Client: The target is a SnoaL-like domain-containing protein from Halobacteria.

Target sequence: MDATGLVRRYYDALDAHDYDDLETVLAPAFTQHRPDRTFEDRAAFIEFMREERPNPETTHELELLLAGDEAHERESDSDSDSNSNLNSSADELTVTVAARGRVCDESGELFEFADFFTVDRETERLMRLETYSR

Starting binder sequence: MSELEKLLAKFSPDAQKVIRSLAKAYRLMVLMGESEEDFKQFLRGYGRQRLLEHPHLAEEKEKILDEAEEFFLKSYEKVKREIEEEEAAAQ

The two are predicted to dock like this:
Amino acid sequence: MDATGLVRRYYDALDAHDYDDLETVLAPAFTQHRPDRTFEDRAAFIEFMREERPNPETTHELELLLAGDEAHERESDSDSDSNSNLNSSADELTVTVAARGRVCDESGELFEFADFFTVDRETERLMRLETYSR
Amino acid sequence: MSELEKLLAKFSPDAQKVIRSLAKAYRLMVLMGESEEDFKQFLRGYGRQRLLEHPHLAEEKEKILDEAEEFFLKSYEKVKREIEEEEAAAQ
Repeated sequence: MDATGLVRRYYDALDAHDYDDLETVLAPAFTQHRPDRTFEDRAAFIEFMREERPNPETTHELELLLAGDEAHERESDSDSDSNSNLNSSADELTVTVAARGRVCDESGELFEFADFFTVDRETERLMRLETYSR
Repeated sequence: MSELEKLLAKFSPDAQKVIRSLAKAYRLMVLMGESEEDFKQFLRGYGRQRLLEHPHLAEEKEKILDEAEEFFLKSYEKVKREIEEEEAAAQ
């Protein structure tokens, strides 16, 4: 599953209250940083979402979902050796995915959000989420 | 020397890692906002989170964020326009 597909699955699991599926998309050491608090691992995050959501009837409506740093160029000249990879730092083992949208409930839009995910390319799990709301 | 490399030369290797991570996420931060103010919020917030990985930079934090913000804002309008053109061409 590609990085953007994994992020869609994250939102779908949250909105469906499918915490088993949510556990499969998050790394064990997953963290989420919000303006007002930080969840320090997957277990803490899932426990909060399962038991303590301030408004459990919310859904995420995505406006934009993009994988950032798509690290390769396909077309150099005509030969295939130039399409191997572009460049890497130690961070090329991860990819950033950005999602922008709205959190809604039965009464309408509650607020807008911007989420930045760090995705582990080898394990295909979300390692980190940084959330900004307006 | 590129303009980014000139900026990086002002800073220690760990501060350079923070600025490079901002550069990798730059296009996303431009896309994710609706305004320059949104971009500033994302850039500084993302940078603060990266700086948590380097607690020894705490006294330098605001300088790093201020200089990175100034640097990346110089091209904000150009990058935003390029993104808008790409989206139009894809439709």

Consultant: All the structures and outcomes here are computed predictions, not experimental measurements.

Client: What does D38E do to the binder?

Consultant: It is expected to enhance affinity, and becomes the running best. In helix 3, Glu38 keeps the salt bridge that Asp38 makes with the target's Arg134. The binder shifts, and its Lys24 gains a hydrogen bond to the target's Thr94. The longer side chain may allow a better seating.

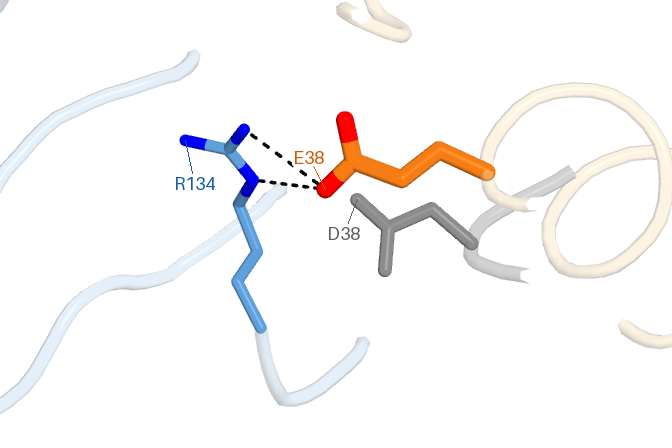
D38E beside the target's Arg134, with the old side chain gray, the new one orange and target residues blue. Throughout, dashed lines are the polar contacts of just the one model drawn; a bond that most other predictions lack is treated as absent in the text.

Client: What about L28Y, in helix 2?

Consultant: That is expected to reduce affinity sharply. Leu28 rests against the target's Leu66, Gly68, Thr96 and Ala98, whereas the tyrosine variant cannot be placed reliably. A bulky ring with a polar tip probably fits this patch poorly.

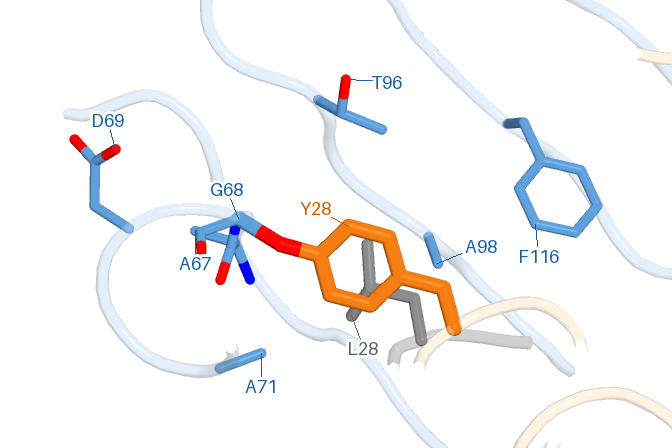
L28Y near the target's Gly68, Thr96 and Ala98.

Client: And L31H together with G33A?

Consultant: The pair is expected to enhance affinity greatly, and both are carried forward. His31 in helix 2 touches the target's Leu66 as leucine does, and Ala33 in the loop, like glycine, only grazes the target's Arg100. The binder's Met32 trades the target's Ala114 for Leu64 and Leu66, while the binder's Glu34 nears the target's like-charged Glu112. Better hydrophobic packing may be responsible, but neither change can be credited alone.

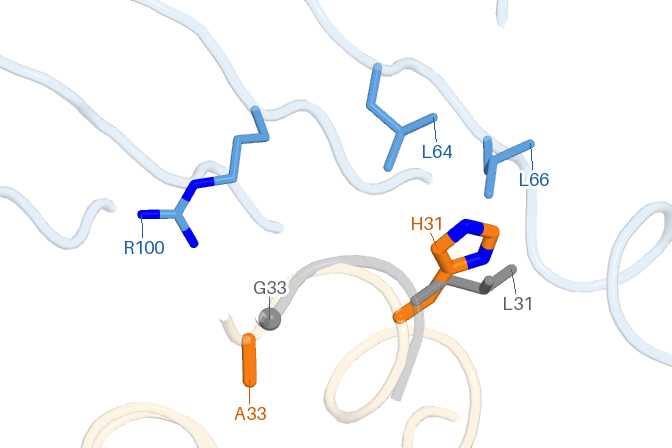
L31H and G33A with the target's Leu64, Leu66 and Arg100.

Client: How does E34D fare?

Consultant: Predicted affinity stays about level, so Glu34 remains. Either acid in this loop position forms salt bridges with the target's Arg100 and Arg134 and lies near its Glu112. Packing moves from Arg100 to Arg134, suggesting that the exact length matters little.

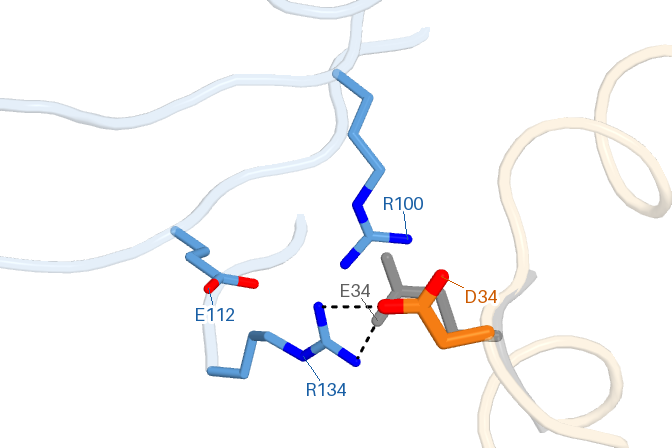
E34D among the target's Arg100, Glu112 and Arg134.

Client: What happens with L28P?

Consultant: A large reduction in affinity is expected. Leu28 touches the target's Leu66, Ala67, Gly68, Thr96 and Ala98, but proline reaches only Gly68. The binder's Met32 also loses the target's leucines, and its Glu34 loses the bridge to the target's Arg100. Proline may distort helix 2 as well as removing hydrophobic surface.

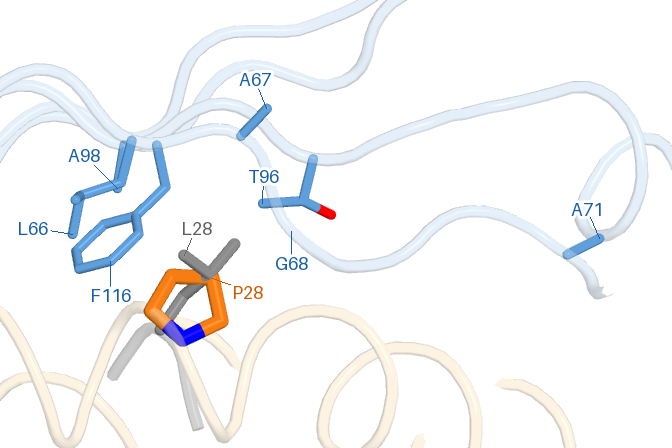
L28P opposite the target's Leu66, Gly68, Thr96 and Ala98.

Client: And Q49A, in helix 3?

Consultant: This change is expected to enhance affinity, and joins the running best. Ala49 still packs against the target's His33 and Glu130, although glutamine's hydrogen bond to His33 is gone. The contacts don't explain the gain; perhaps that bond fails to repay the cost of confining a flexible, polar side chain.

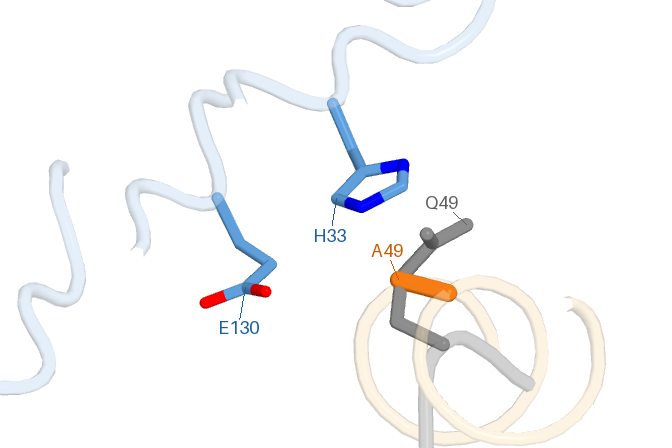
Q49A beside the target's His33 and Glu130.

Client: What of E38P with F42V?

Consultant: Together they are expected to reduce affinity severely. In the running best, Glu38 pairs with the target's Arg100 and Arg134, and Phe42 covers the target's Ala114, Phe116 and Tyr132. No trustworthy complex emerges for the variant. Lost charge, a missing ring and a disturbed helix 3 could each contribute.

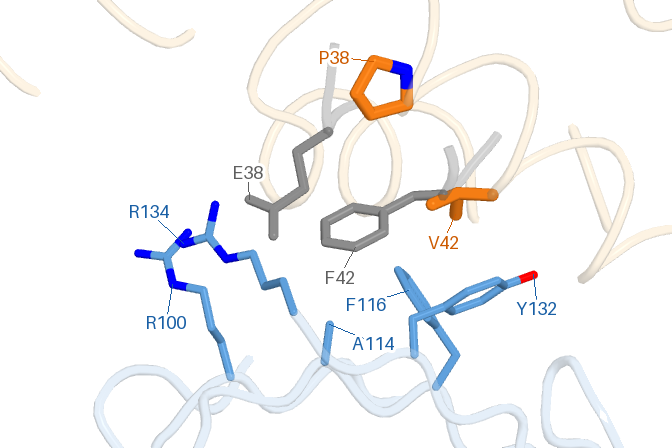
E38P and F42V with the target's Arg100, Ala114, Phe116, Tyr132 and Arg134.

Client: How about M29W, in helix 2?

Consultant: Expected affinity is much reduced. Both side chains touch the target's Phe116, but with tryptophan the binder's Tyr46 loses that residue, and the binder's Leu28 loses the target's Ala67. The large ring may crowd its neighbours out of position.

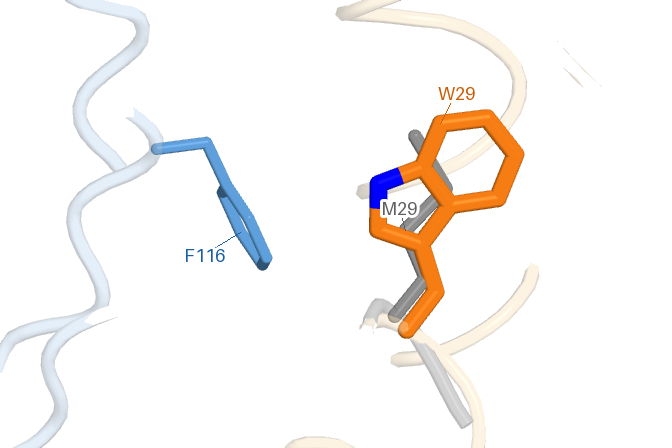
M29W against the target's Phe116.

Client: What does R50A do?

Consultant: It is expected to reduce affinity. Arg50 in helix 3 forms a salt bridge with the target's Glu130 and lies against its Arg128, despite their shared charge. Alanine hardly reaches Arg128 and loses the bridge. A new hydrogen bond from the binder's Tyr46 to Arg128 apparently cannot compensate.

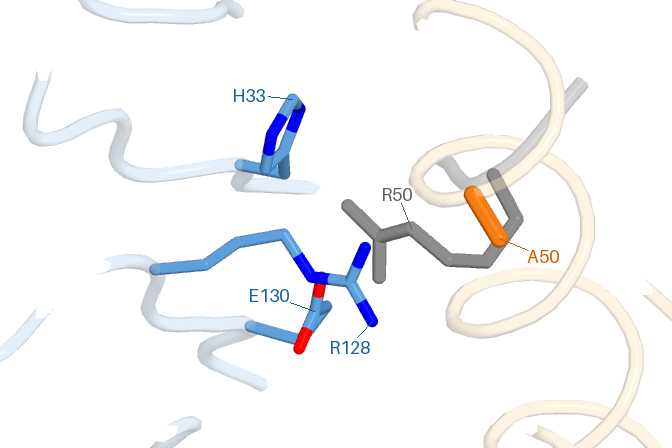
R50A near the target's Arg128 and Glu130.

Client: And F42I combined with Y46M?

Consultant: Reduced affinity is predicted for this helix 3 pair. Ile42 keeps the target's Phe116 and Tyr132, but loses Ala114 and the backbone hydrogen bond with Tyr132. Met46 retains tyrosine's contacts except the target's Glu130. The rings may cover this sheet better, though their separate effects are unresolved here.

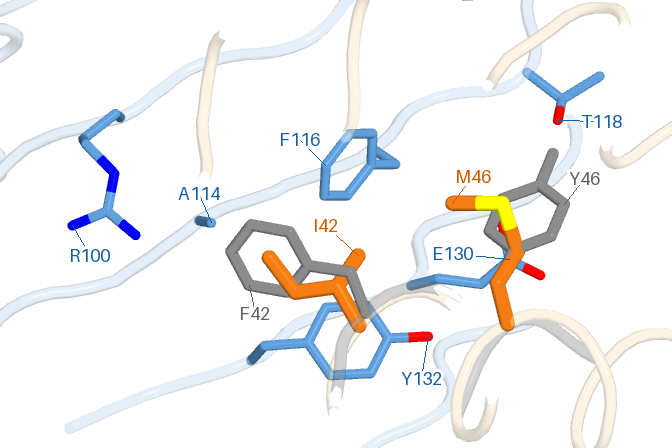
F42I and Y46M over the target's Ala114, Phe116, Glu130 and Tyr132.

Client: What about Y46H with R50K?

Consultant: Affinity is expected to be roughly unchanged, and neither is adopted. His46 gives up the target's Phe116 and Tyr132 but hydrogen-bonds to its Glu130. Lys50 forms a salt bridge with the target's Asp91 in place of Glu130. The new polar contacts may offset the losses.

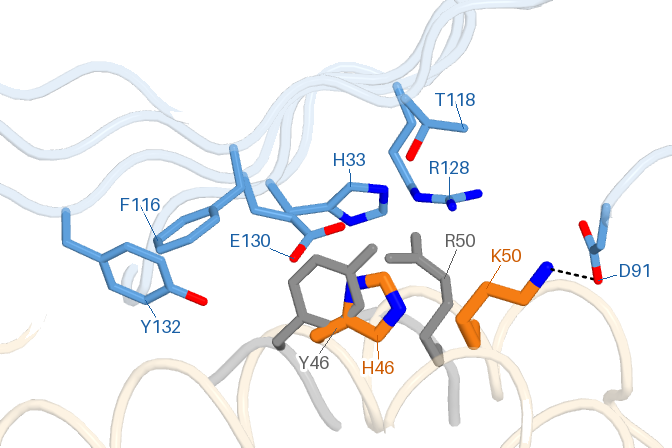
Y46H and R50K with the target's Asp91, Phe116, Arg128 and Glu130.

Client: How do A33W and G45W fare together?

Consultant: They are expected to reduce affinity greatly. The binder's Ala33 only skims the target's Arg100, as Gly45 in helix 3 skims the target's Tyr132. With both tryptophans, the binding arrangement becomes uncertain. Either site might lack room for so large a ring.

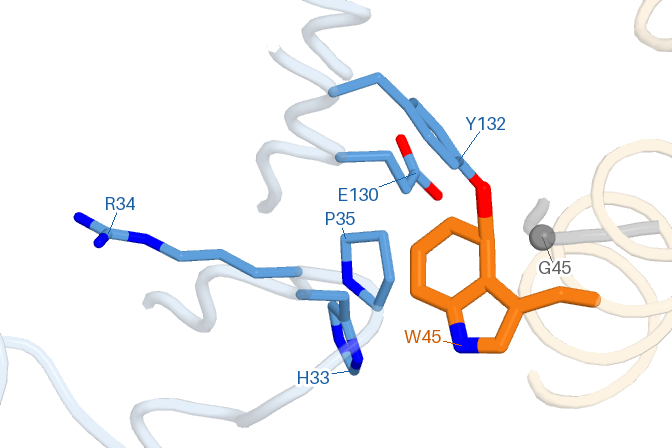
G45W near the target's His33, Pro35 and Tyr132.

Client: And F42M by itself?

Consultant: That is expected to reduce affinity. Methionine still touches the target's Phe116 and Tyr132, but loses Ala114 and the backbone hydrogen bond with Tyr132. As a lone change, it suggests that phenylalanine's broad, rigid ring suits this aromatic patch better than a flexible chain.

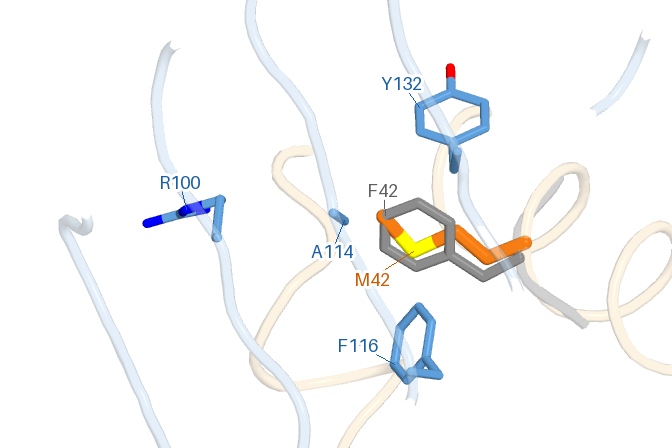
F42M facing the target's Ala114, Phe116 and Tyr132.

Client: What happens with A49E?

Consultant: The prediction is a steep reduction in affinity. Glutamate keeps alanine's packing and adds a hydrogen bond to the target's His33, but sits against the target's Glu130, where repulsion is plausible. Elsewhere, the binder's Lys24 loses a hydrogen bond to the target's Thr94, and the binder's Met32 leaves the target's leucines. Both side chains that bond to His33 thus trail alanine.

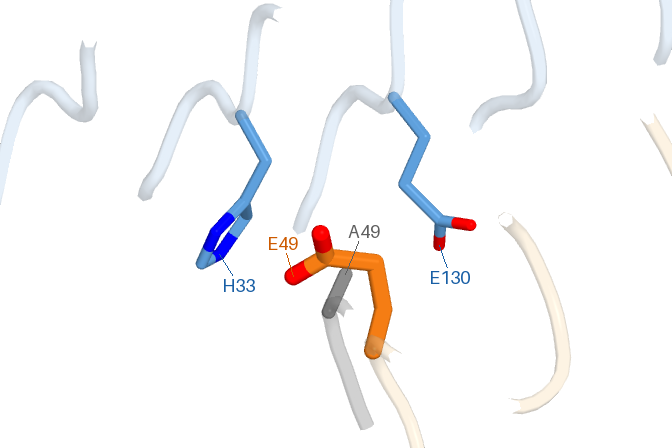
A49E next to the target's His33 and Glu130.

Client: What about K24N with F42L?

Consultant: This variant is expected to reduce affinity substantially. Lys24 in helix 2 hydrogen-bonds to the target's Asp91 and Thr94, whereas the shorter asparagine merely brushes the target's Ala71. Leu42 loses the target's Ala114 and the backbone hydrogen bond with Tyr132. Losses on both helices may add up.

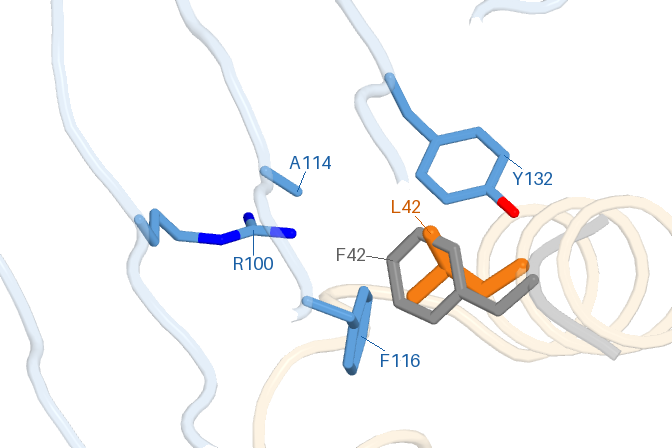
F42L beside the target's Ala114, Phe116 and Tyr132.

Client: And K24N with M32W?

Consultant: Greatly reduced affinity is expected. Met32 in helix 2 nestles among the target's Leu64, Leu66, Ala98, Arg100 and Phe116, with a backbone hydrogen bond to Arg100. The variant has no dependable placement. Tryptophan may overfill that site, but its effect cannot be separated from losing the binder's Lys24.

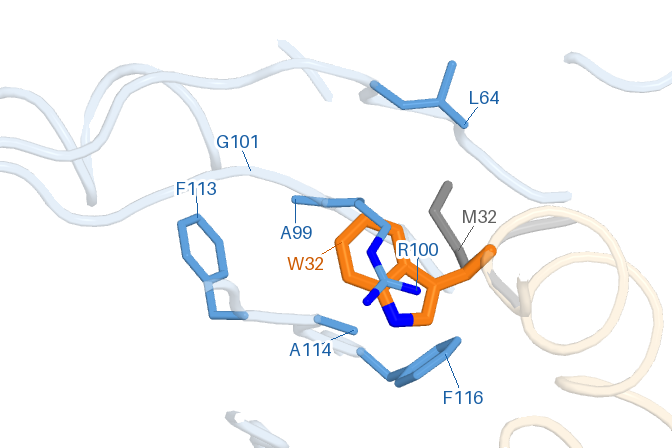
M32W, overlaid on the running best's pose, near the target's Leu64, Arg100 and Phe116.

Client: How does M32I compare?

Consultant: It leaves predicted affinity much the same, so Met32 stays. Isoleucine keeps the target's Ala98, Arg100 and Phe116, including the backbone hydrogen bond, but misses Leu64 and Leu66. Those leucine contacts therefore seem dispensable, which weakens them as an explanation for the gain from L31H with G33A.

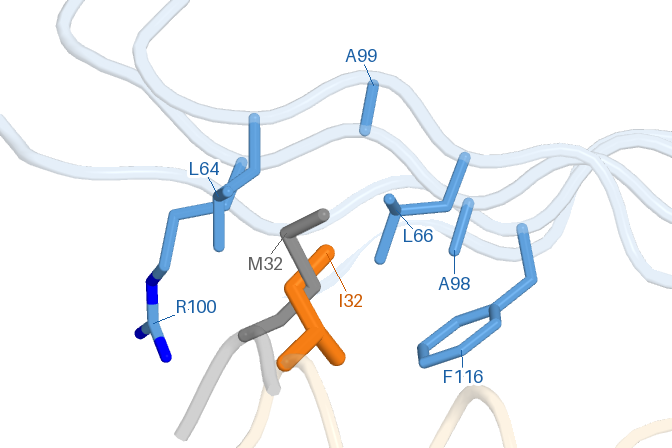
M32I among the target's Leu64, Leu66, Ala98, Arg100 and Phe116.

Client: What does K24S do?

Consultant: It is expected to reduce affinity. Serine loses lysine's hydrogen bonds to the target's Asp91 and Thr94, leaving only a faint contact with the target's His72. Lysine's reach and charged tip probably help it engage the backbone there.

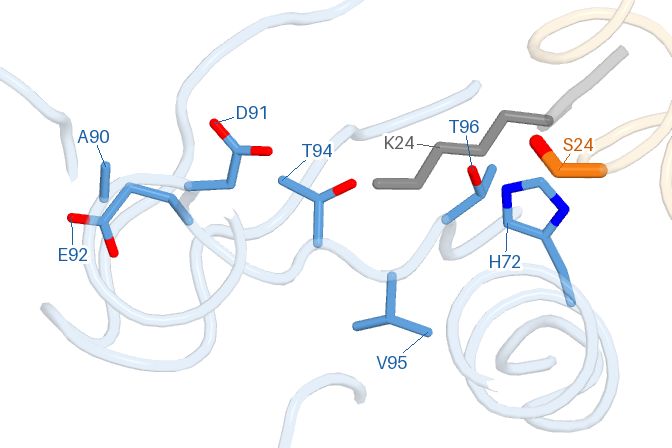
K24S with the target's His72, Asp91 and Thr94.

Client: And A33W alone?

Consultant: A large reduction in affinity is predicted. Ala33 scarcely meets the target's Arg100, yet tryptophan leaves the binder without a convincing fit, even in the absence of G45W. The contacts don't show why, though bulk may disrupt the loop or its approach to the target.

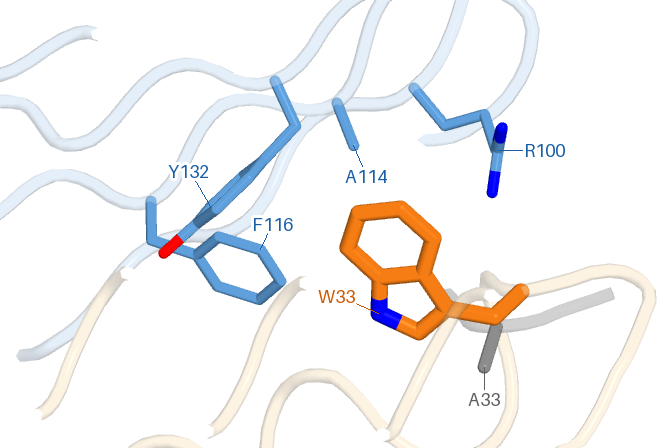
A33W, overlaid on the running best's pose, near the target's Arg100, Ala114, Phe116 and Tyr132.

Client: Which design is best overall?

Consultant: The one carrying D38E, L31H, G33A and Q49A, which together are expected to enhance affinity greatly over the start. Its interface is modelled with confidence.

Final sequence: MSELEKLLAKFSPDAQKVIRSLAKAYRLMVHMAESEEEFKQFLRGYGRARLLEHPHLAEEKEKILDEAEEFFLKSYEKVKREIEEEEAAAQ

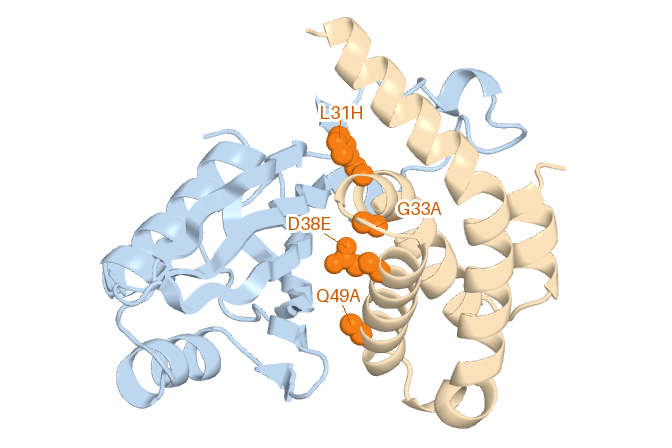
The whole final complex, with the target pale blue, the binder pale orange and side chains that differ from the start as orange spheres.

Client: So what does this target want from a binder?

Consultant: The predictions favor hydrophobic side chains fitted to its sheet, flanked by polar contacts. On binder helix 2, that means Leu28 against the target's Leu66, Thr96 and Ala98, Met29 against its Phe116, and methionine or isoleucine at binder position 32. On helix 3, they favor Phe42 over the target's Ala114, Phe116 and Tyr132, with the binder's Tyr46 alongside.

Around that core, they favor Lys24 reaching the target's Asp91 and Thr94, either acid at binder position 34 and glutamate at 38 facing the target's Arg100 and Arg134, and Arg50 pairing with the target's Glu130. In the binder, His46 with Lys50 is a comparable alternative, His31 and Ala33 are favored as a pair, and alanine is preferred at 49.

They disfavor tyrosine or proline at binder position 28, tryptophan at 29 or 33, glutamate at 49, removing the ring at 42, and short, uncharged side chains at 24 or 50.